The target is a BON domain-containing protein from Hyphomicrobiales.

Target sequence: MAWWIPGSRDVINGIAVTPPEQDAPILVEEAVRLALEKDPLVDAAQVRVGVRRRVVRLTGWTKTEAIRAAAEADAWFVFSVDDVINEIEVGS

Starting antibody Fv, numbered sequentially along each chain: VH: QVQLVESGGGVAQPGRSLRLSCAASGFDLDYFVMHWVRQAPGKGLEWVAGIFSPKDLIYYTDSVKGRFTISRDNSRSTLYLDINSLRAEDTAVYYCARRPAGGRPDRPYLWGLGTLVTVSS VL: DIQVTQSPSSLSAFVGDRVTITCRASQGSAHRLNWYQQKPGRAPKLLISSGYTLQRGVPSRFTASGSGTHFTLTISSLQPEDFATYYCQQRFKFIPLAFGGGTKVDIK

Predicted starting complex, target first:
Amino acid sequence: MAWWIPGSRDVINGIAVTPPEQDAPILVEEAVRLALEKDPLVDAAQVRVGVRRRVVRLTGWTKTEAIRAAAEADAWFVFSVDDVINEIEVGS
Amino acid sequence: QVQLVESGGGVAQPGRSLRLSCAASGFDLDYFVMHWVRQAPGKGLEWVAGIFSPKDLIYYTDSVKGRFTISRDNSRSTLYLDINSLRAEDTAVYYCARRPAGGRPDRPYLWGLGTLVTVSS
Amino acid sequence: DIQVTQSPSSLSAFVGDRVTITCRASQGSAHRLNWYQQKPGRAPKLLISSGYTLQRGVPSRFTASGSGTHFTLTISSLQPEDFATYYCQQRFKFIPLAFGGGTKVDIK
């Protein structure tokens, strides 16, 4: 539905529907998990995704800072994500 | 120490160009969202441009599109802002800023001290 | 297009006062709104991100709330170090789209 259109304000012609919080977090979480799974740099099994009110929290572990940054970028690219809190630990 | 240091400001005539530099130390700027934010004398803050390297994302505020170019050189740990076709309304202190990467103590929101650009005849 | 208005533009208060600063932003969730403190001659300091998250080293007397398009920053008991200019800022993802005009808080 139309409020996702690039260049649009948060509310467009009263169509800016706020999804039920319970439904929106599940859909956002699934979209982020898919984005991580499609990224060859990221081992999605080592990254945990939490979502509340369109804010994504990433936890878990990556081998390098580069992989940690790639995981964050994957979350930002999900259209319905408003913020990303990246708490992934970097190991040796 | 983690820090940002801007340079390259100065006095310029309208229609001329300047390159602003932001030297980053203590971190790899490729792993963070980086911004330029400006503040005209006695005025509020205005976001200018941003870059996030993992996806080559580059964004500009409408008033500078086509005139300003944000870029980086990771080998020099430096963020740039090329300001072309300077206008009087571009007069401001220019800050570079690093968006935090989560709640980690070693990665807080970070600002430089700013560099002044004055556009006058 | 995107406009963020902030009120009041200035206020004077005593140490210990409760201070409230108001920001009107586009409709959306409070997690798209940040609050900054700026002292003269210094770069801005992020106080509260994503509408609720108090940044490290920021005292708990700072709180934020929001309803609809109306957002507030509250200082529950003003301290001498809190005299500064405060900005709200609406963003889209990591893009800081618009800052409010600022609220200068002066000692009375």

Every structure and binding effect we discuss is computed, and none is measured.

## Round 1

We begin with light-chain R91D and K93T, and the modelled interface deteriorates. In the parent sequence, our best design so far, Arg91 forms a salt bridge with target Asp83, while Lys93 hydrogen-bonds to the target backbone at Trp76, Val78, Phe79 and Val81. The variant cannot be placed reliably, but aspartate would probably repel Asp83, and threonine lacks lysine's reach.

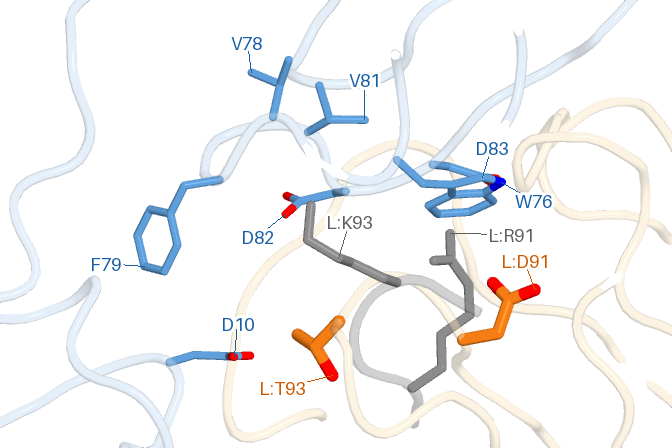
Light-chain R91D and K93T are overlaid on the parent pose near target Trp76 and Asp83, with old side chains gray, new ones orange and target residues blue. Each close-up shows one of several predicted models, with close polar atoms joined by dashes; only those that persist from model to model count as bonds in the text.

## Round 2

Heavy-chain Y31N joins light-chain S50T, Y52F and K93T. This variant is predicted to bind more weakly, and its position on the target is uncertain. Heavy-chain Tyr31 normally lies against target Glu65, Ala66 and Ala69, a helical patch that asparagine would cover less well. Threonine may again forfeit the backbone bonds of light-chain Lys93, though we cannot separate four changes.

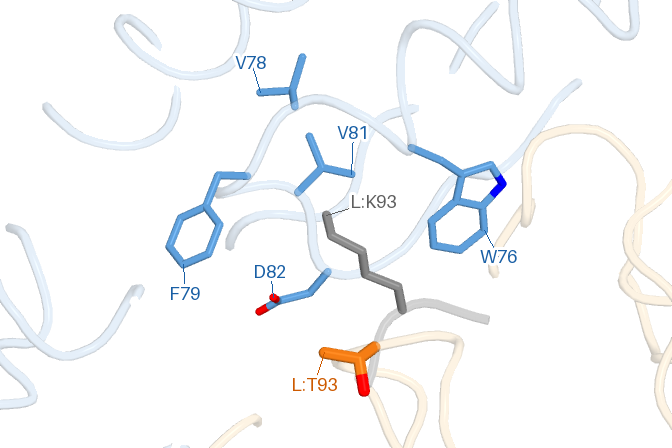
Light-chain K93T is overlaid on the parent pose beside target Trp76, Val78, Phe79 and Val81.

## Round 3

With heavy-chain L57V alone, the modelled interface improves. Both leucine and valine rest against target Phe77 from CDR-H2, but the antibody shifts, bringing light-chain Phe92 against target Ile15 and light-chain Phe94 against Phe77. The shorter side chain may let the antibody settle better while preserving its hydrophobic contact. We carry Val57 forward.

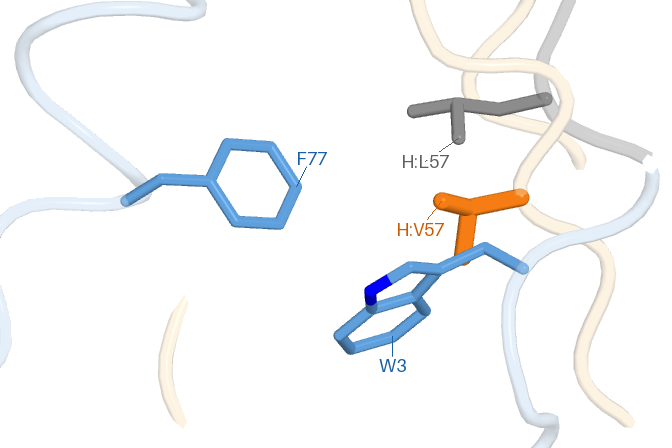
Heavy-chain L57V appears with target Trp3 and Phe77.

## Round 4

Next come heavy-chain K55E and R104K, which rank far worse. In the parent sequence, Lys55 lies against target Ala73 and Phe77, and Arg104 against target Glu87. No dependable structure emerges. Since Lys55 pairs with target Asp74 in the starting model, repulsion of the new glutamate is one plausible cause.

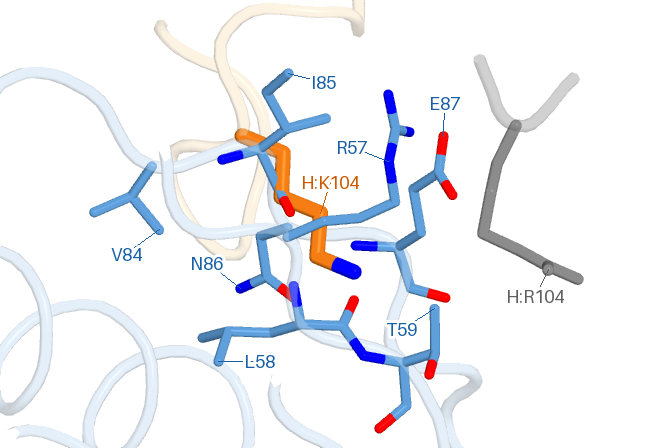
Heavy-chain R104K is superimposed on the parent pose near target Ile85, Asn86 and Glu87.

## Round 5

Heavy-chain A101S with light-chain A30D is predicted to improve binding. Neither alanine has a steady target contact in the parent sequence. The pose adjusts, and Ser101, in CDR-H3, hydrogen-bonds to target Arg68 and Glu72, while Asp30 only grazes target Asp82. A small hydroxyl suits that charged helix face, so serine seems the likelier contributor, although it is not tested alone. Both changes stay.

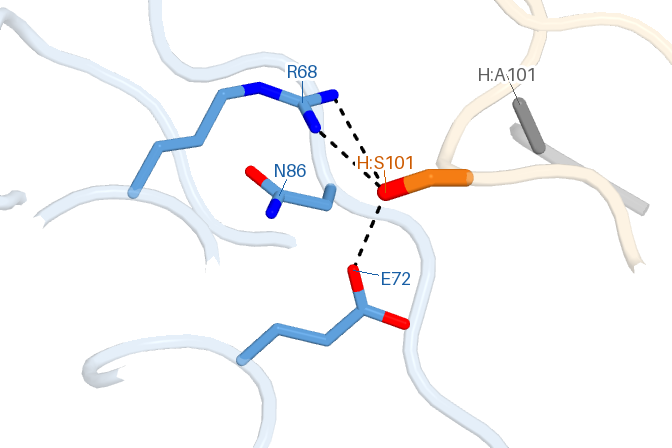
Heavy-chain A101S is shown with target Arg68, Glu72 and Asn86.

## Round 6

Now take heavy-chain Y59V and S101T with light-chain S50K and F92E. The predicted effect is strongly negative, with no trustworthy pose. Threonine's extra methyl could disturb the hydrogen bonds of heavy-chain Ser101. Light-chain Ser50 already reaches target Asp83, so lysine might be too long there despite its complementary charge.

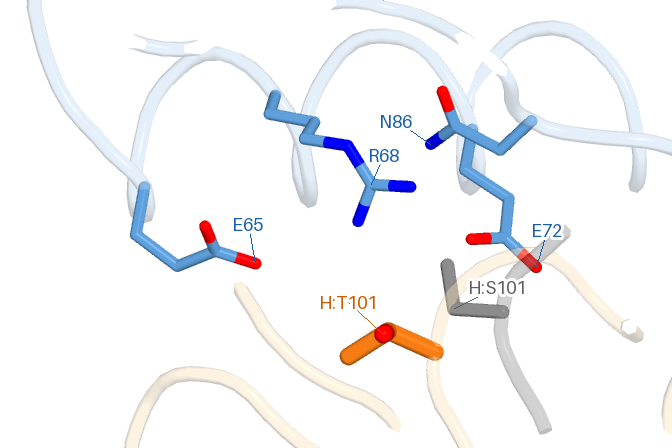
Heavy-chain S101T appears with target Glu65, Arg68 and Glu72.

## Round 7

Light-chain R32K and K93R exchange two basic residues, and the design ranks far worse. In the parent sequence, Arg32 makes a salt bridge with target Asp82, and Lys93 bonds to the target backbone at Trp76, Val78 and Val81. The new contacts are uncertain, but charge is conserved, which suggests that side-chain shape matters at one or both sites.

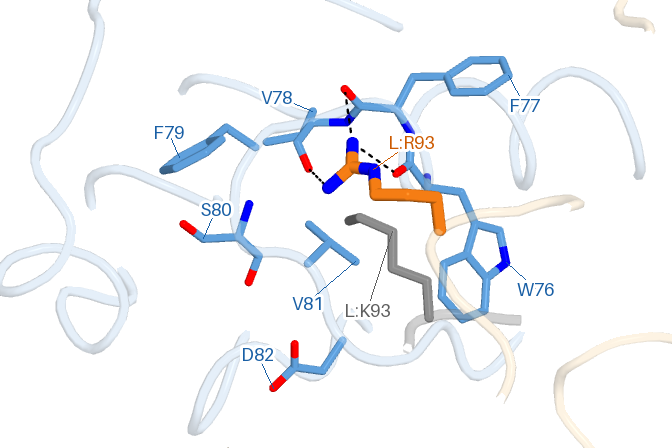
Light-chain K93R is drawn beside target residues Trp76 through Asp82.

## Round 8

Combining heavy-chain F52M, S101K and G102I with light-chain S50R is predicted to impair binding severely. Met52 keeps phenylalanine's partners, target Ala73, Trp76 and Phe77. Lys101 trades serine's hydrogen bonds for salt bridges to target Glu65 and Glu72, but sits near the positive Arg68. Ile102 and Arg50 both meet target Ile85, and Arg50 pairs with target Asp83.

Meanwhile the antibody moves, and heavy-chain Arg107 and light-chain Phe94 lose their packing against target Arg68 and Phe77, respectively. Repulsion and lost packing may outweigh the new salt bridges.

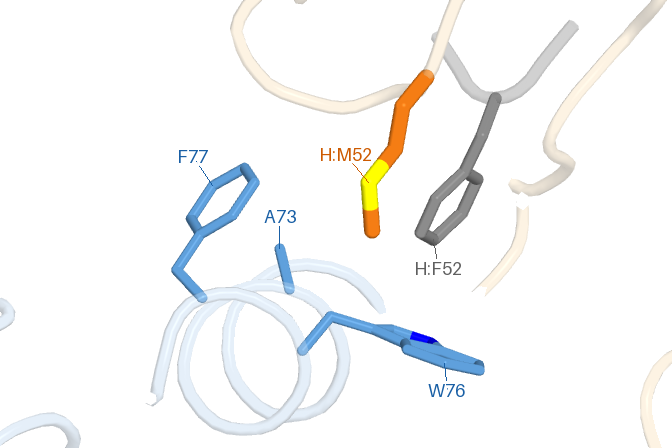
Heavy-chain F52M is shown with target Ala73, Trp76 and Phe77.

## Round 9

With heavy-chain V33I and light-chain K93R, the antibody is predicted to bind more weakly. Ile33 adds only a glancing contact with target Trp76. Arg93 retains the backbone bonds to target Trp76 and Val81 but drops the one to Val78. Its broad, flat guanidinium may fit those carbonyls less well than lysine's compact ammonium group.

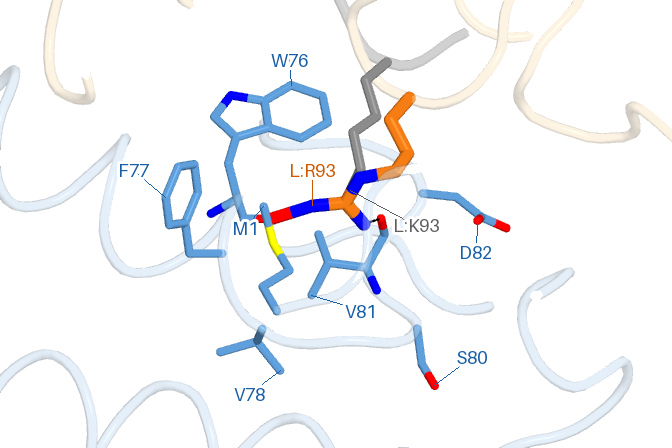
Light-chain K93R appears near target Trp76, Val78 and Val81.

## Round 10

Here heavy-chain Y31F, P54S and S101N accompany light-chain F92L, and the modelled interface deteriorates sharply. Phe31 preserves the ring that covers target Ala66 and Ala69, while Asn101 alters the geometry of the group facing target Arg68 and Glu72. Without a reliable structure, the contacts cannot tell us which change matters.

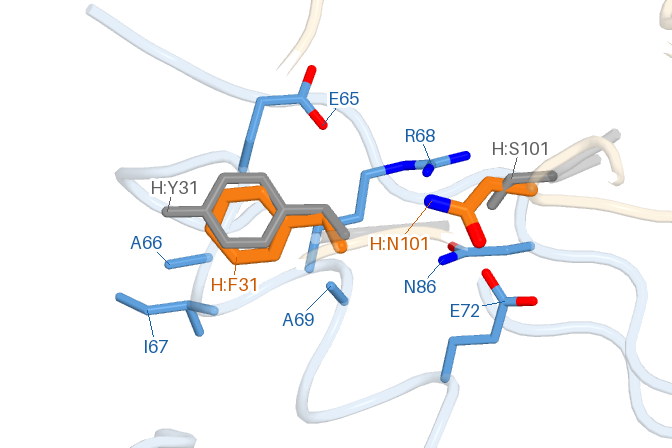
Heavy-chain Y31F and S101N are overlaid on the parent pose near target Glu65, Arg68, Ala69 and Glu72.

## Round 11

A single change, heavy-chain R107Y, ranks far worse. Arg107, in CDR-H3, forms a salt bridge with target Glu65 and lies against target Arg68 despite their like charges. Tyrosine cannot supply that bridge, and the variant finds no convincing placement. The attraction to Glu65 apparently counts for more than relief from repulsion.

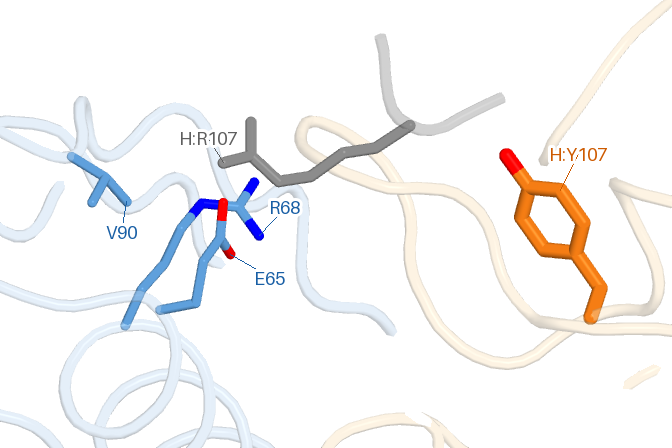
Heavy-chain R107Y is superimposed on the parent pose beside target Glu65, Arg68 and Val90.

## Round 12

For heavy-chain I58S and G103K with light-chain F92L and K93R, the predicted effect is strongly negative. Of the replaced residues, only light-chain Lys93 has substantial target contacts. Disturbing its backbone bonds is a reasonable explanation, though the variant's pose is too uncertain to confirm it.

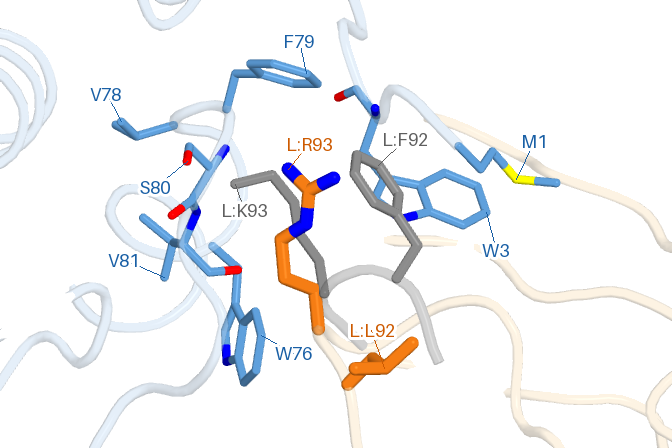
Light-chain F92L and K93R appear with target Trp3, Trp76, Val78 and Val81.

## Round 13

The variant with heavy-chain G103Y and light-chain K93R is predicted to bind much more weakly. Tyr103 rests against target Ile85, which glycine only brushes. However, the pose shifts, Arg93 again misses target Val78, and light-chain Arg91 loses its bond to the backbone of target Asp82. These losses may mask any benefit from the ring.

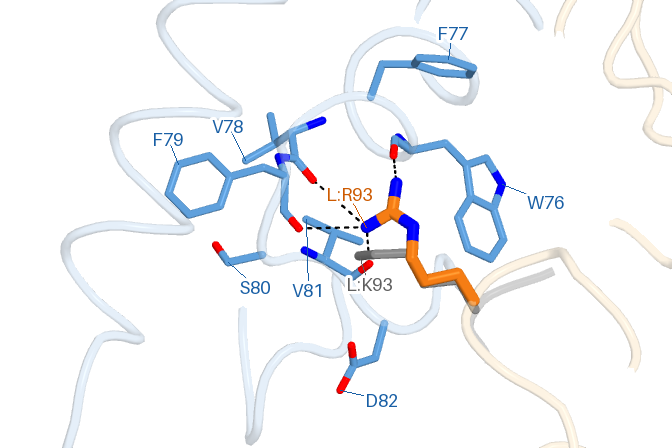
Light-chain K93R is shown near target Trp76 through Asp82, with the parent laid onto the new pose.

## Round 14

Heavy-chain S101A and G102N, together with light-chain R32S and R91T, are predicted to impair binding greatly. The changes remove the hydroxyl that serves target Arg68 and Glu72, along with the arginines that pair with target Asp82 and Asp83. No reliable pose remains, plausibly because several polar anchors go at once.

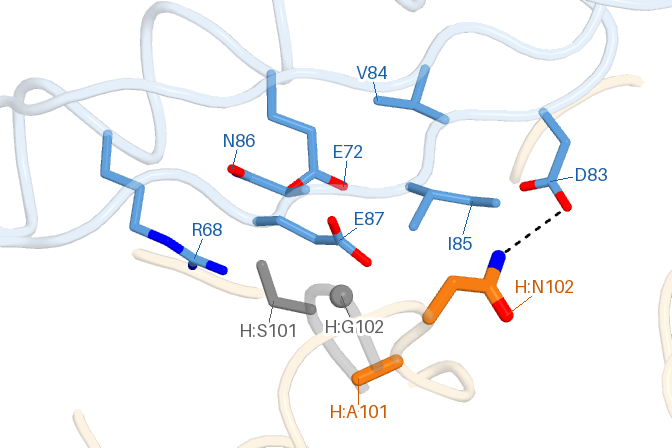
Heavy-chain S101A and G102N are drawn with target Arg68, Glu72, Ile85 and Asn86.

## Round 15

We turn to heavy-chain F32Y and V57I with light-chain F92P and K93R. The design ranks far worse, and its contacts are unresolved. Ile57 adds bulk beside target Phe77, and proline could reshape CDR-L3 just where light-chain Lys93 normally grips the target backbone. Either could compound the effect of replacing that lysine.

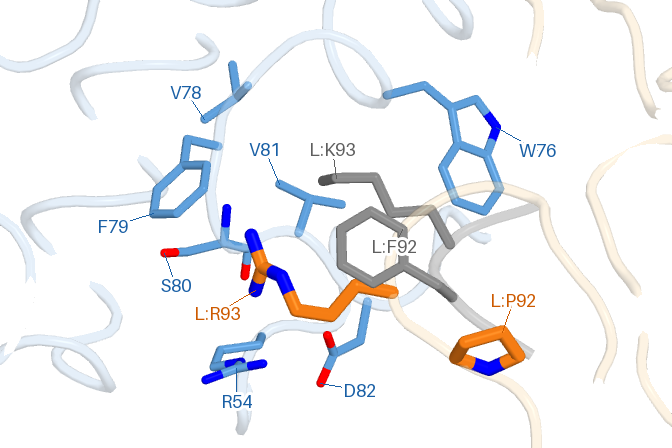
Light-chain F92P and K93R appear near target Arg54, Trp76, Val78 and Val81.

## Round 16

Light-chain K93R now comes alone, and the modelled interface deteriorates sharply. This change is therefore sufficient for a large predicted loss. We get no dependable pose here, but the missing bond to target Val78 in rounds 9 and 13 suggests that arginine cannot reproduce lysine's fit among the backbone carbonyls.

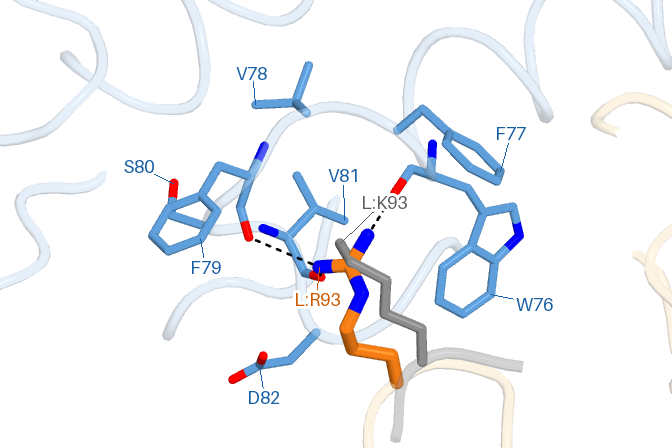
Light-chain K93R is shown beside target Trp76 through Asp82.

## Round 17

With heavy-chain F32Y and G103Y plus light-chain D30T and H31Y, the antibody is predicted to bind more tightly. Tyr103 again covers target Ile85, offering a hydrophobic surface that glycine lacks. Thr30 skims target Arg54 and Asp82, and the other two new tyrosines make no steady contact.

As the pose moves, light-chain Arg32 gains a bond to the backbone of target Arg53, although light-chain Arg91 loses its backbone bond to Asp82 and heavy-chain Arg104 nears the like-charged target Arg68. The new packing may help, but no change is isolated. All four enter the parent sequence.

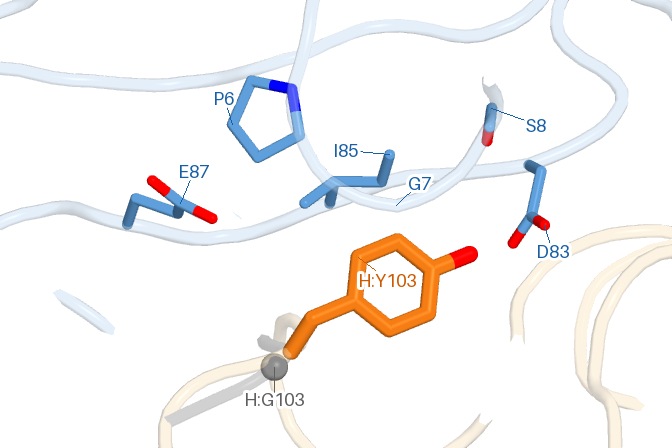
Heavy-chain G103Y appears near target Asp83, Ile85 and Glu87, with the parent laid onto the new pose.

## Round 18

For light-chain T53I, the predicted effect is negative. This CDR-L2 position exchanges a faint contact with target Ser8 for equally faint ones with Val55 and Ile85. The pose shifts, and heavy-chain Arg104 moves away from target Arg68, which ought to ease repulsion. The contacts do not explain this result.

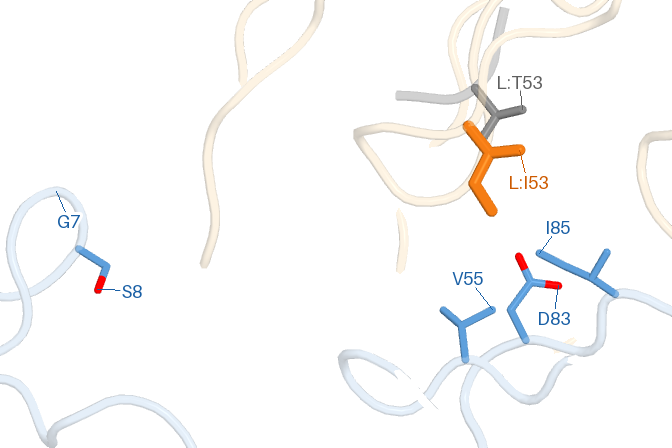
Light-chain T53I is drawn with target Ser8, Val55 and Ile85.

## What the predictions favor

The best design comes from round 17. It carries heavy-chain F32Y, L57V, A101S and G103Y with light-chain A30T and H31Y. It ranks far better than the start, and its interface is modelled with moderate confidence.

Final sequence: VH: QVQLVESGGGVAQPGRSLRLSCAASGFDLDYYVMHWVRQAPGKGLEWVAGIFSPKDVIYYTDSVKGRFTISRDNSRSTLYLDINSLRAEDTAVYYCARRPSGYRPDRPYLWGLGTLVTVSS VL: DIQVTQSPSSLSAFVGDRVTITCRASQGSTYRLNWYQQKPGRAPKLLISSGYTLQRGVPSRFTASGSGTHFTLTISSLQPEDFATYYCQQRFKFIPLAFGGGTKVDIK

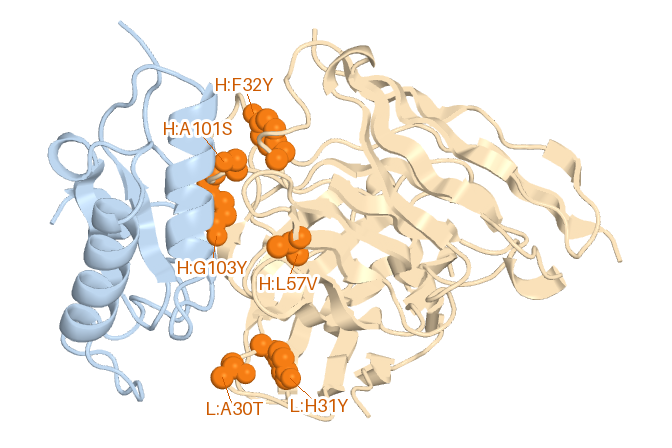
The final complex shows the target in pale blue, the antibody in pale orange and side chains that differ from the start as orange spheres.

So what does this target want? Along its helix, the predictions favor aromatic and hydrophobic cover: heavy-chain Tyr31 over target Ala66 and Ala69, and heavy-chain Phe52 and Val57 with light-chain Phe94 around target Trp76 and Phe77. The better designs also place a small hydroxyl, heavy-chain Ser101, by target Arg68 and Glu72, and the best adds a ring, heavy-chain Tyr103, on target Ile85.

The target's acidic residues call for positive partners. In the final model, heavy-chain Arg107, Lys55 and Arg104 pair with Glu65, Asp74 and Glu89, respectively. Light-chain Arg32 meets Asp82, while light-chain Arg91 and heavy-chain Arg99 share Asp83.

The clearest preferences are for lysine at light-chain 93, where even arginine is predicted to impair binding, and for arginine over tyrosine at heavy-chain 107. Combined changes also argue, less firmly, against acidic residues at heavy-chain 55 or light-chain 91, and against anything larger than serine at heavy-chain 101 or light-chain 50. The predictions favor keeping the charged anchors intact and refining the packing and hydrogen bonds around them.